Mutational analysis of an antibody Fv modelled against Holliday junction resolvase

Target sequence: MIKLILPIEPVAQARPRARRFGKGIRLYDPPKTATFKKQLRALATEMYHDAPVEGEIYLKVAFYRKIQKSISKKEHDRRASGAHRPIVKADLSNYLKSFEDALNGVLWKDDAMIVHEEIDKYYSDKPRIEVEIYAKETYEVRSMTNVD

Starting Fv, with heavy chain (HC) and light chain (LC) variable domains: VH: EVQLQQSGPELVQPGASVKISCKTSGYDFTRSLIHWVKQSHGKSLEWIGGILVRDDDTSYKQSFKDKATLTVDKSSSTAYMELNSLTSEDSAVYYCATPLFAYWGQGTLVTVSA VL: DILLTQSPAILSVSPGERVSFSCRASQSISYYLHWFQQRINGSPRLLIEYDSTLASGIPSRFSGSGSGTDFTLTINSVESEDIADYYCQQVQYNPLTFGSGTKLEIK

Modelled complex:
């Protein structure tokens, strides 16, 4: 089992832009998405020193987005505690998409090998991404022991 | 143990170029990023840029885009910074560091003669 | 670029005293701030990462706190080996930037 806490504010996958390259069209990420992916890759590379994981991959990820400052103290405290979770953009699937794309060749050889995902989004005063990666045999032991 | 060993001091003439090396060990260089930092005598630290080794992807502080060139040699686990068109304002100690800044090279003194 | 202002420029204390270093950011950087120690003729040494997490091998007398724009490094009981310059660094926005530094002197 691999566990990483990546101290970076989550950025959801934005719609790719198009530009001309010779005779064709290439898709590319907008600046915010592109910068996030580079920074995330750098953090993960320093924290994870082994080969990218191969085989059946079981993934658990939690995205912690910042808490807006323009809300009441009471609402802030509810968000910080996890009592109120994000129900606005960005979509959880878009957080996951940018995350998985950025970490190809770093944490996993190819995100196509991910066969199971548990994903959540939260608010926090410490925006970050928490990830757990299990191999099949390790995940099966975890599920049998009911340690959640 | 992660170690970053930098090349020795350089004494150079104005207008010349210098290439500083940063050899890494105890760390998977091919999947890392190396930061470069300048410290002029008696002054604070200034981030120059970084290079993501796997992709040869560079990021520079705007003021260094025409001054510094970051490269890597994966076969020798060595990062390089070349400084061009040197002036006395480039006289400083230059450091390399890992992405989280937990490990730093020993520094390379560059002195540009008047 | 994010300006980090450290004050005062020099702190002069006696051994065993508690000392606090101030770092202020020109805009919010959440908790994405590091603290470094640099002894004379030495390389920077990471003390505190991400506001309050003690770096590996750093004595427990060092601690960090704050968020947003105001950050504090504290040495609970200063020792003679703590004579150094201290820098904060923000890591949320490119270009990465360092503070102006505070020199710690022991009386």

The site on the resolvase comprised a helical face from K38 to E46 and the neighbouring loops. The HC lay against the helix and the loops bearing D50 and G105, while the LC met P7 to E9, K126 and P127. Antibody residues are prefixed HC or LC and numbered sequentially along each chain; unprefixed residues belong to the target. All structures and binding effects described here were computed, and none is an experimental finding. Each variant was compared with the parent sequence, the best design up to that point.

The first variant, LC Y31F with LC Y50W, underperformed in silico. LC Y31 had rested against K126 and P127 and hydrogen bonded to the P127 backbone, while LC Y50 lay against P7. The variant could not be placed reliably on the target. Phenylalanine lacks the hydroxyl for that bond and tryptophan is bulkier than tyrosine, so either mutation may have been responsible.

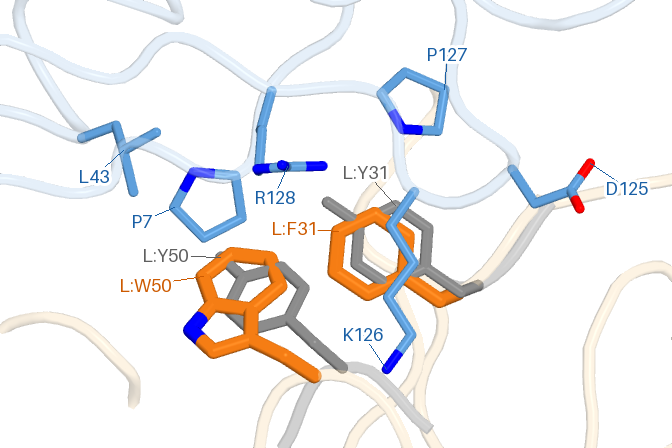
LC Y31F and LC Y50W near P7, K126 and P127, with old side chains in gray, new ones in orange and target residues in blue. In every panel, a dashed line is a polar contact in that particular model; only those that persist from model to model count as bonds in the text.

Combining HC R31G, HC R54Q and LC Y31L was predicted to be deleterious. The HC R31 side chain had donated hydrogen bonds to the backbone of D50 and V106, and HC R54 to that of N104 and G105. No dependable binding mode emerged. Removing the positive charge of HC R54 from beside R41 evidently did not offset the other changes.

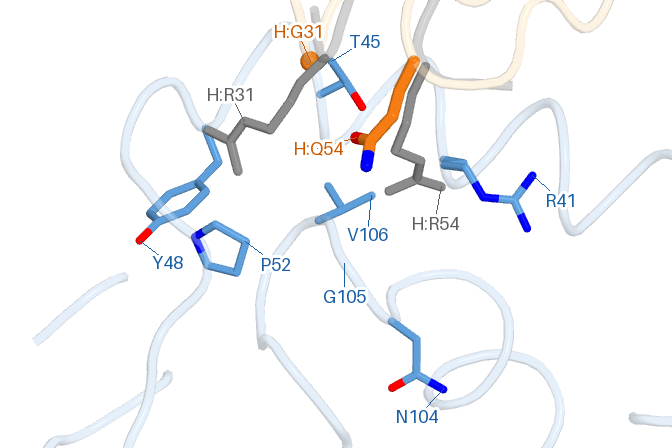
HC R31G and HC R54Q, overlaid on the parent pose, with R41, T45, N104, G105 and V106.

The single mutation HC D57Q was predicted to diminish binding. The aspartate, in CDR-H2, had formed a salt bridge with K38, and without it the modelled complex became uncertain. Glutamine is polar but neutral, which suggested that the negative charge mattered here.

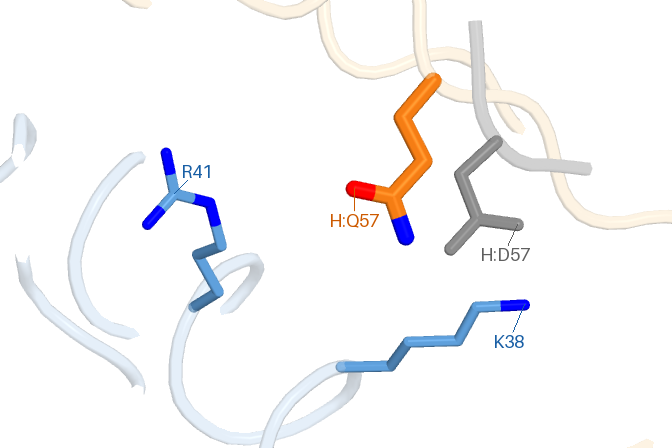
HC D57Q with K38 and R41.

A variant carrying HC Y27T, HC R31Q and LC Y50Q was inferior by the score. HC Y27 had made no consistent contact, but the other mutations removed the arginine reaching D50 and V106 and the ring covering P7. With the variant's placement unresolved, their effects could not be separated.

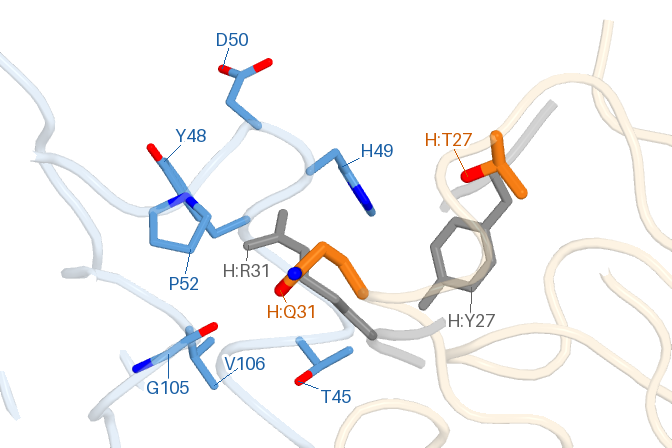
HC R31Q and HC Y27T with T45, H49, D50 and V106.

HC Y27N, LC Y31T and LC Y50F together underperformed the parent sequence. Phenylalanine preserved a ring at the position facing P7, whereas threonine was probably too short to reproduce the contacts of LC Y31 with K126 and P127. This remained an inference, as the model settled on no clear orientation.

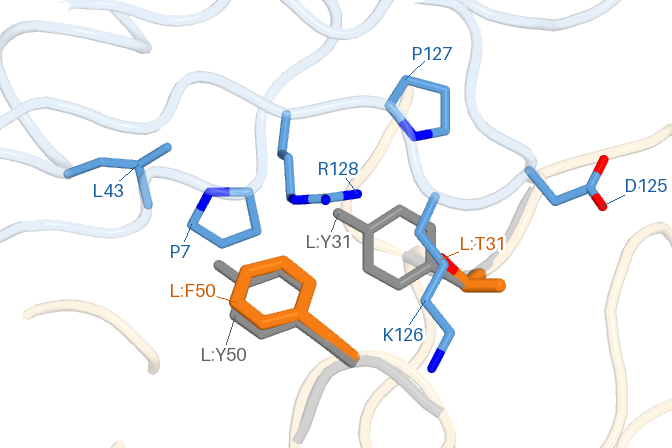
LC Y31T and LC Y50F, overlaid on the parent pose, with P7, K126 and P127.

The pairing of HC D57W with HC T98P was probably deleterious in silico. Tryptophan removed the charge partner of K38, and proline constrained the CDR-H3 backbone at a position that had only grazed E46. The variant's own contacts could not be established.

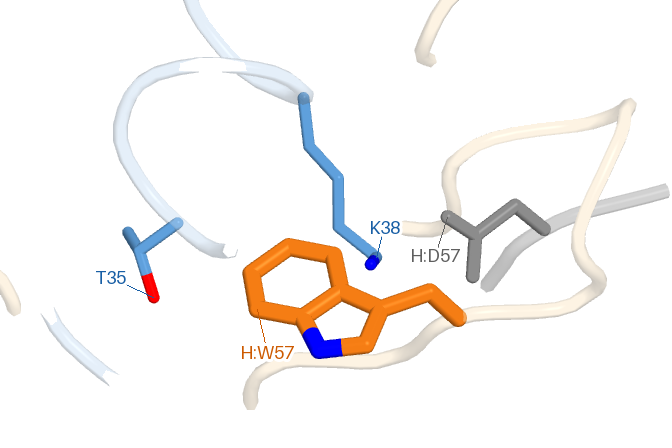
HC D57W with T35 and K38.

HC R54G, LC Y31M and LC Y32F were jointly predicted to diminish binding. LC Y32 had lain against P7 and I8 and hydrogen bonded to the backbone of E9 and P127. The variant, whose position on the target was uncertain, lacked both of these tyrosine hydroxyls and the arginine that had bonded to N104 and G105.

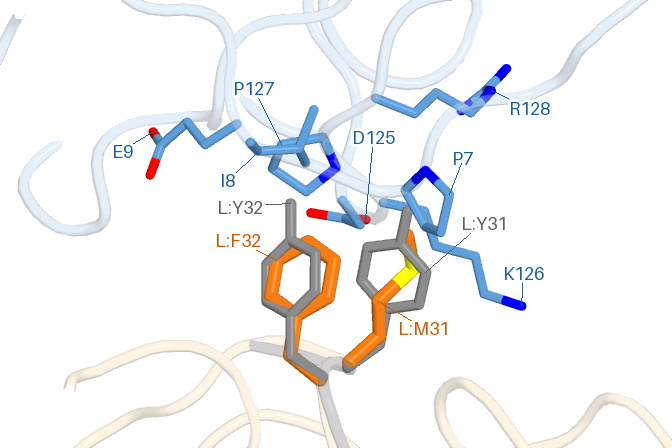
LC Y32F and LC Y31M, overlaid on the parent pose, with P7, I8, E9 and P127.

LC Q92G, in CDR-L3, outperformed the parent sequence in silico. The glutamine had only brushed E9 and Q39, and the glycine made no consistent contact. Elsewhere, HC L33 gained contact with T45 and LC Y50 with M47. Removing a marginal side chain may have let the Fv settle differently, although the local contacts did not explain the gain. The mutation was carried forward.

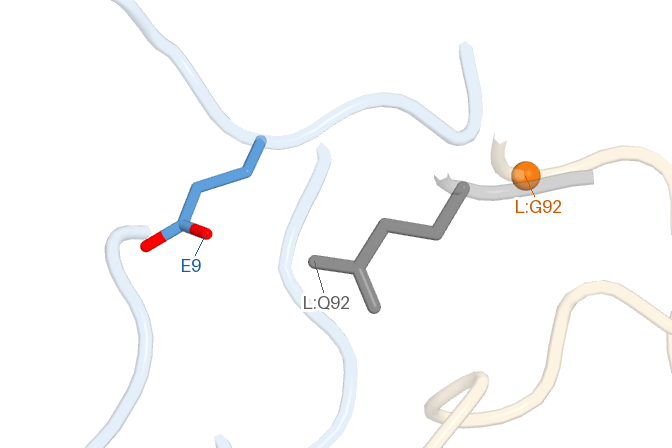
LC Q92G with E9.

The combination of HC S32Q, HC D55Q and HC P99H was predicted to boost binding greatly. In CDR-H3, the proline had lain against E46, whereas the histidine met H49 and hydrogen bonded to it. HC Y27 now also lay against H49 and bonded to its backbone, and HC H35 reached E46. HC Q32, like the serine, scarcely met T45. HC Q55 gave up the salt bridge with R41, and the contacts gained with LC Q92G disappeared. Engagement of H49 was a plausible source of the benefit, though no mutation was isolated. This variant became the parent sequence.

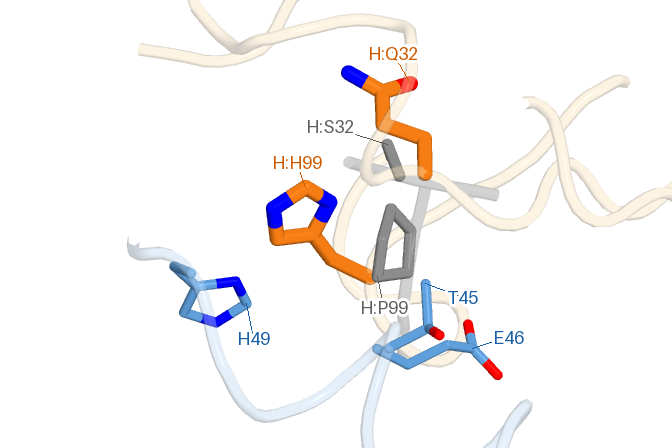
HC P99H and HC S32Q with T45, E46 and H49.

HC R54L, HC L100V and LC Y93Q, introduced together, were far inferior by the score. The shorter HC V100 kept the backbone hydrogen bond to E46 but lost the leucine's contact with L43, and HC H35 no longer rested on E46. The other two positions contributed little contact before or after. Looser packing against the helix may have contributed.

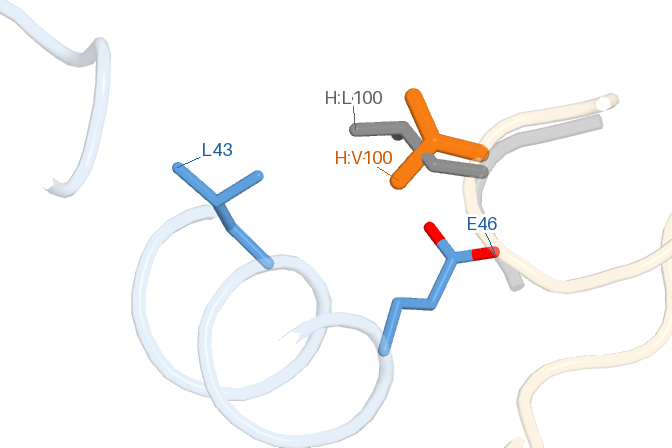
HC L100V with L43 and E46.

HC D57Y with LC Y32H was predicted to be strongly deleterious. The first mutation removed the salt bridge with K38. The second put a smaller ring where tyrosine had covered P7 to E9 and bonded to the backbone of E9 and P127. No trustworthy complex was obtained, and either loss could have accounted for this.

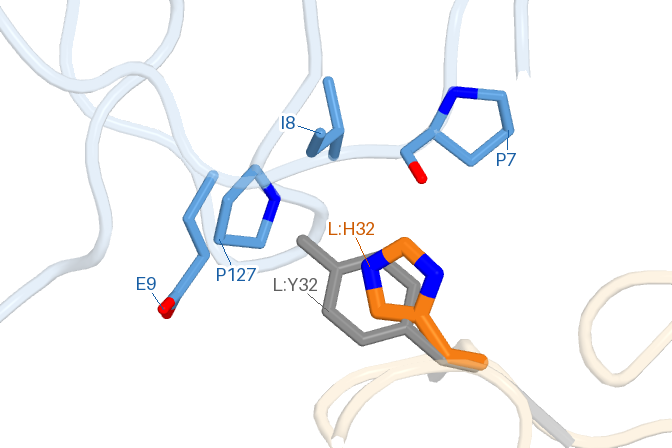
LC Y32H, overlaid on the parent pose, with P7, I8, E9 and P127.

A variant with HC T98R, LC Y31H and LC Y93T underperformed by a wide margin in silico. LC H31 still lay against K126 and P127, but lacked the tyrosine's contact with P7 and its bond to the P127 backbone. HC R98 only skimmed E46 and H49, and LC T93 lost a faint contact with E9. HC Y27 also let go of H49, and HC H35 of E46, so both chains appeared less well anchored.

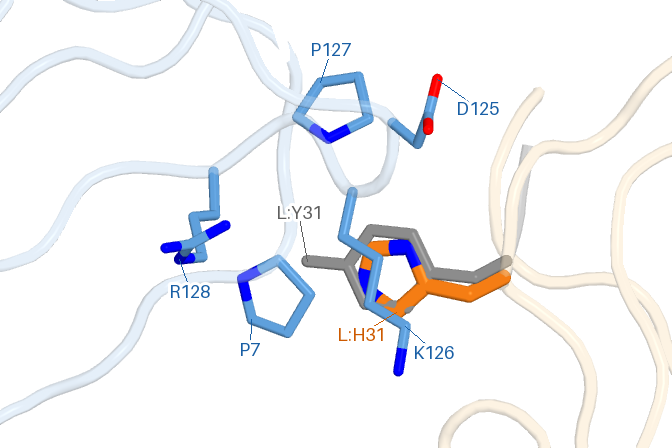
LC Y31H with P7, K126 and P127.

HC R31E and HC L33F, both in CDR-H1, were together predicted to diminish binding sharply. The arginine had lain against D50, which a glutamate might repel, and the leucine against A42 and E46, where a rigid ring might not fit. Neither explanation could be checked, because the variant had no well-defined placement.

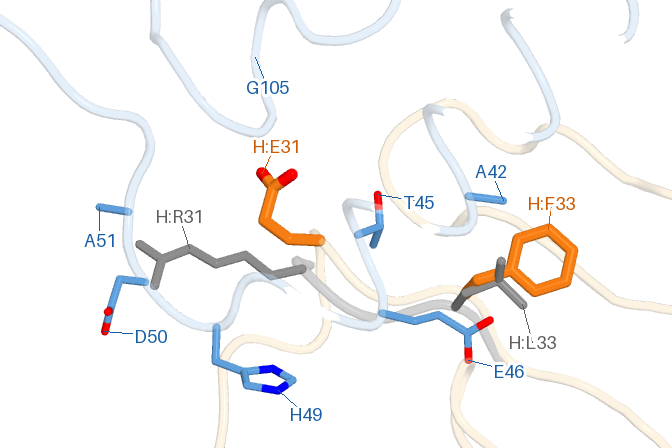
HC R31E and HC L33F, overlaid on the parent pose, with A42, E46 and D50.

HC Q55D with HC H99R was predicted to be beneficial. The return to aspartate restored the salt bridge with R41, perhaps offsetting the positive charge of HC R54, which again lay close to R41. HC R99 lost the histidine's hydrogen bond to H49 but still lay against that residue, and its backbone bonded to E46. HC H35 ceased to pack against E46. Either mutation could have supplied the gain, and both were kept in the parent sequence.

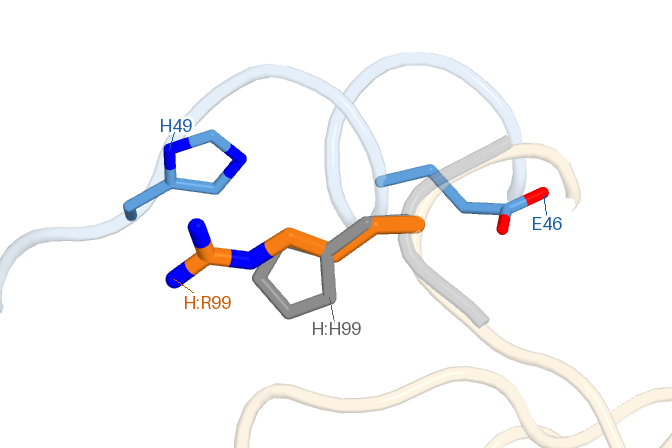
HC H99R with E46 and H49.

On its own, LC Y50K in CDR-L2 was far inferior by the score. The lysine still contacted P7, LC Y32 gained bonds to the backbone of P7 and I8, and LC D51 reached K126, while HC R99 lost its backbone bond to E46. These shifts did not readily explain so large a penalty. A flexible, charged side chain may simply be a poorer partner for proline than the flat face of tyrosine.

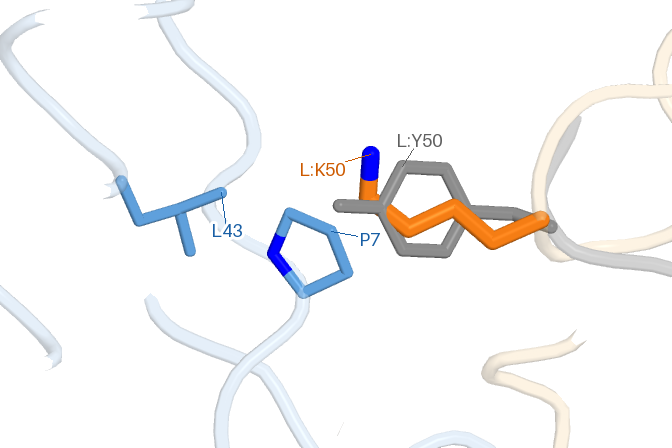
LC Y50K with P7 and L43.

HC L33Q and LC Y31D together markedly underperformed the parent sequence in silico. HC Q33 kept contact with E46 but lost A42. LC D31 touched only K126, forming no salt bridge and giving up the tyrosine's interactions with P7 and P127. HC Y27 also lost its bond to H49, and HC R31 its contact with D50. Polar side chains seemed ill suited to these largely nonpolar contacts.

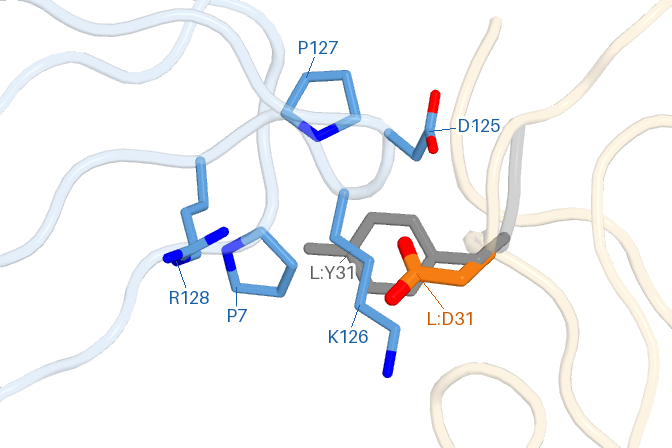
LC Y31D with P7, K126 and P127.

The combination of HC S59R, HC R99K and HC L100F was predicted to be highly deleterious. HC S59 had hydrogen bonded to K38, which an arginine could repel. The other mutations altered the CDR-H3 pair that bonded to E46 through its backbone and lay against H49 and E46. The resulting complex was too uncertain to show which change mattered.

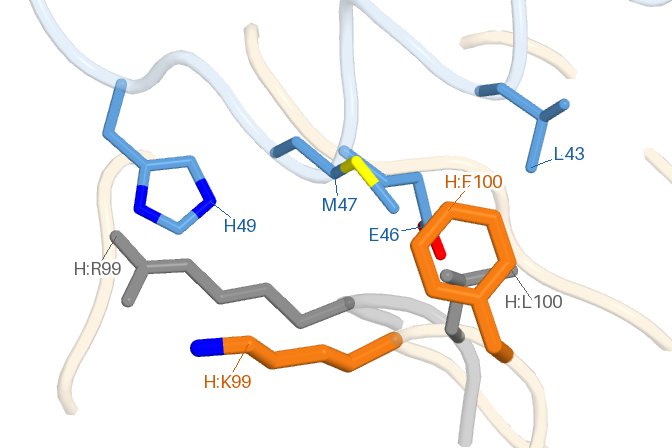
HC L100F and HC R99K with L43, E46, M47 and H49.

The best design overall differed from the start by HC S32Q, HC P99R and LC Q92G. It far outperformed the starting Fv in silico, and its interface was modelled with confidence.

Final sequence: VH: EVQLQQSGPELVQPGASVKISCKTSGYDFTRQLIHWVKQSHGKSLEWIGGILVRDDDTSYKQSFKDKATLTVDKSSSTAYMELNSLTSEDSAVYYCATRLFAYWGQGTLVTVSA VL: DILLTQSPAILSVSPGERVSFSCRASQSISYYLHWFQQRINGSPRLLIEYDSTLASGIPSRFSGSGSGTDFTLTINSVESEDIADYYCQQVGYNPLTFGSGTKLEIK

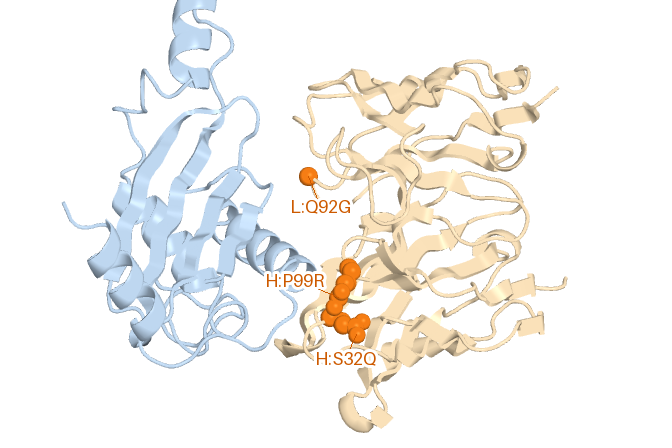
The final complex, with the target in pale blue, the Fv in pale orange and side chains that differ from the start as orange spheres.

Taken together, the predictions favored acidic side chains opposite the basic end of the target helix, most clearly HC D57 at K38, which was also hydrogen bonded by HC T58 and HC S59. HC D55 paired with R41, although one large gain occurred without it. Leucines at HC 33, 52 and 100 covered the helix, and E46 was held by HC H35 and the CDR-H3 backbone. Improved designs reached H49 with histidine or arginine at HC 99, supported by HC Y27, while HC R31 and HC R54 met the loops at D50 and G105.

On the LC, the predictions favored tyrosines at positions 31, 32 and 50, with rings against the surface around P7 and P127 and, for the first two, hydroxyls bonded to the target backbone. Glycine was preferred to glutamine at LC 92. The changes most clearly to be avoided were neutralizing HC D57 and placing lysine at LC 50. Replacing LC Y31, LC Y32, HC R31, HC R54, HC L33 or HC L100 was also disfavored, but these positions were changed only in combination, so their individual contributions remained uncertain.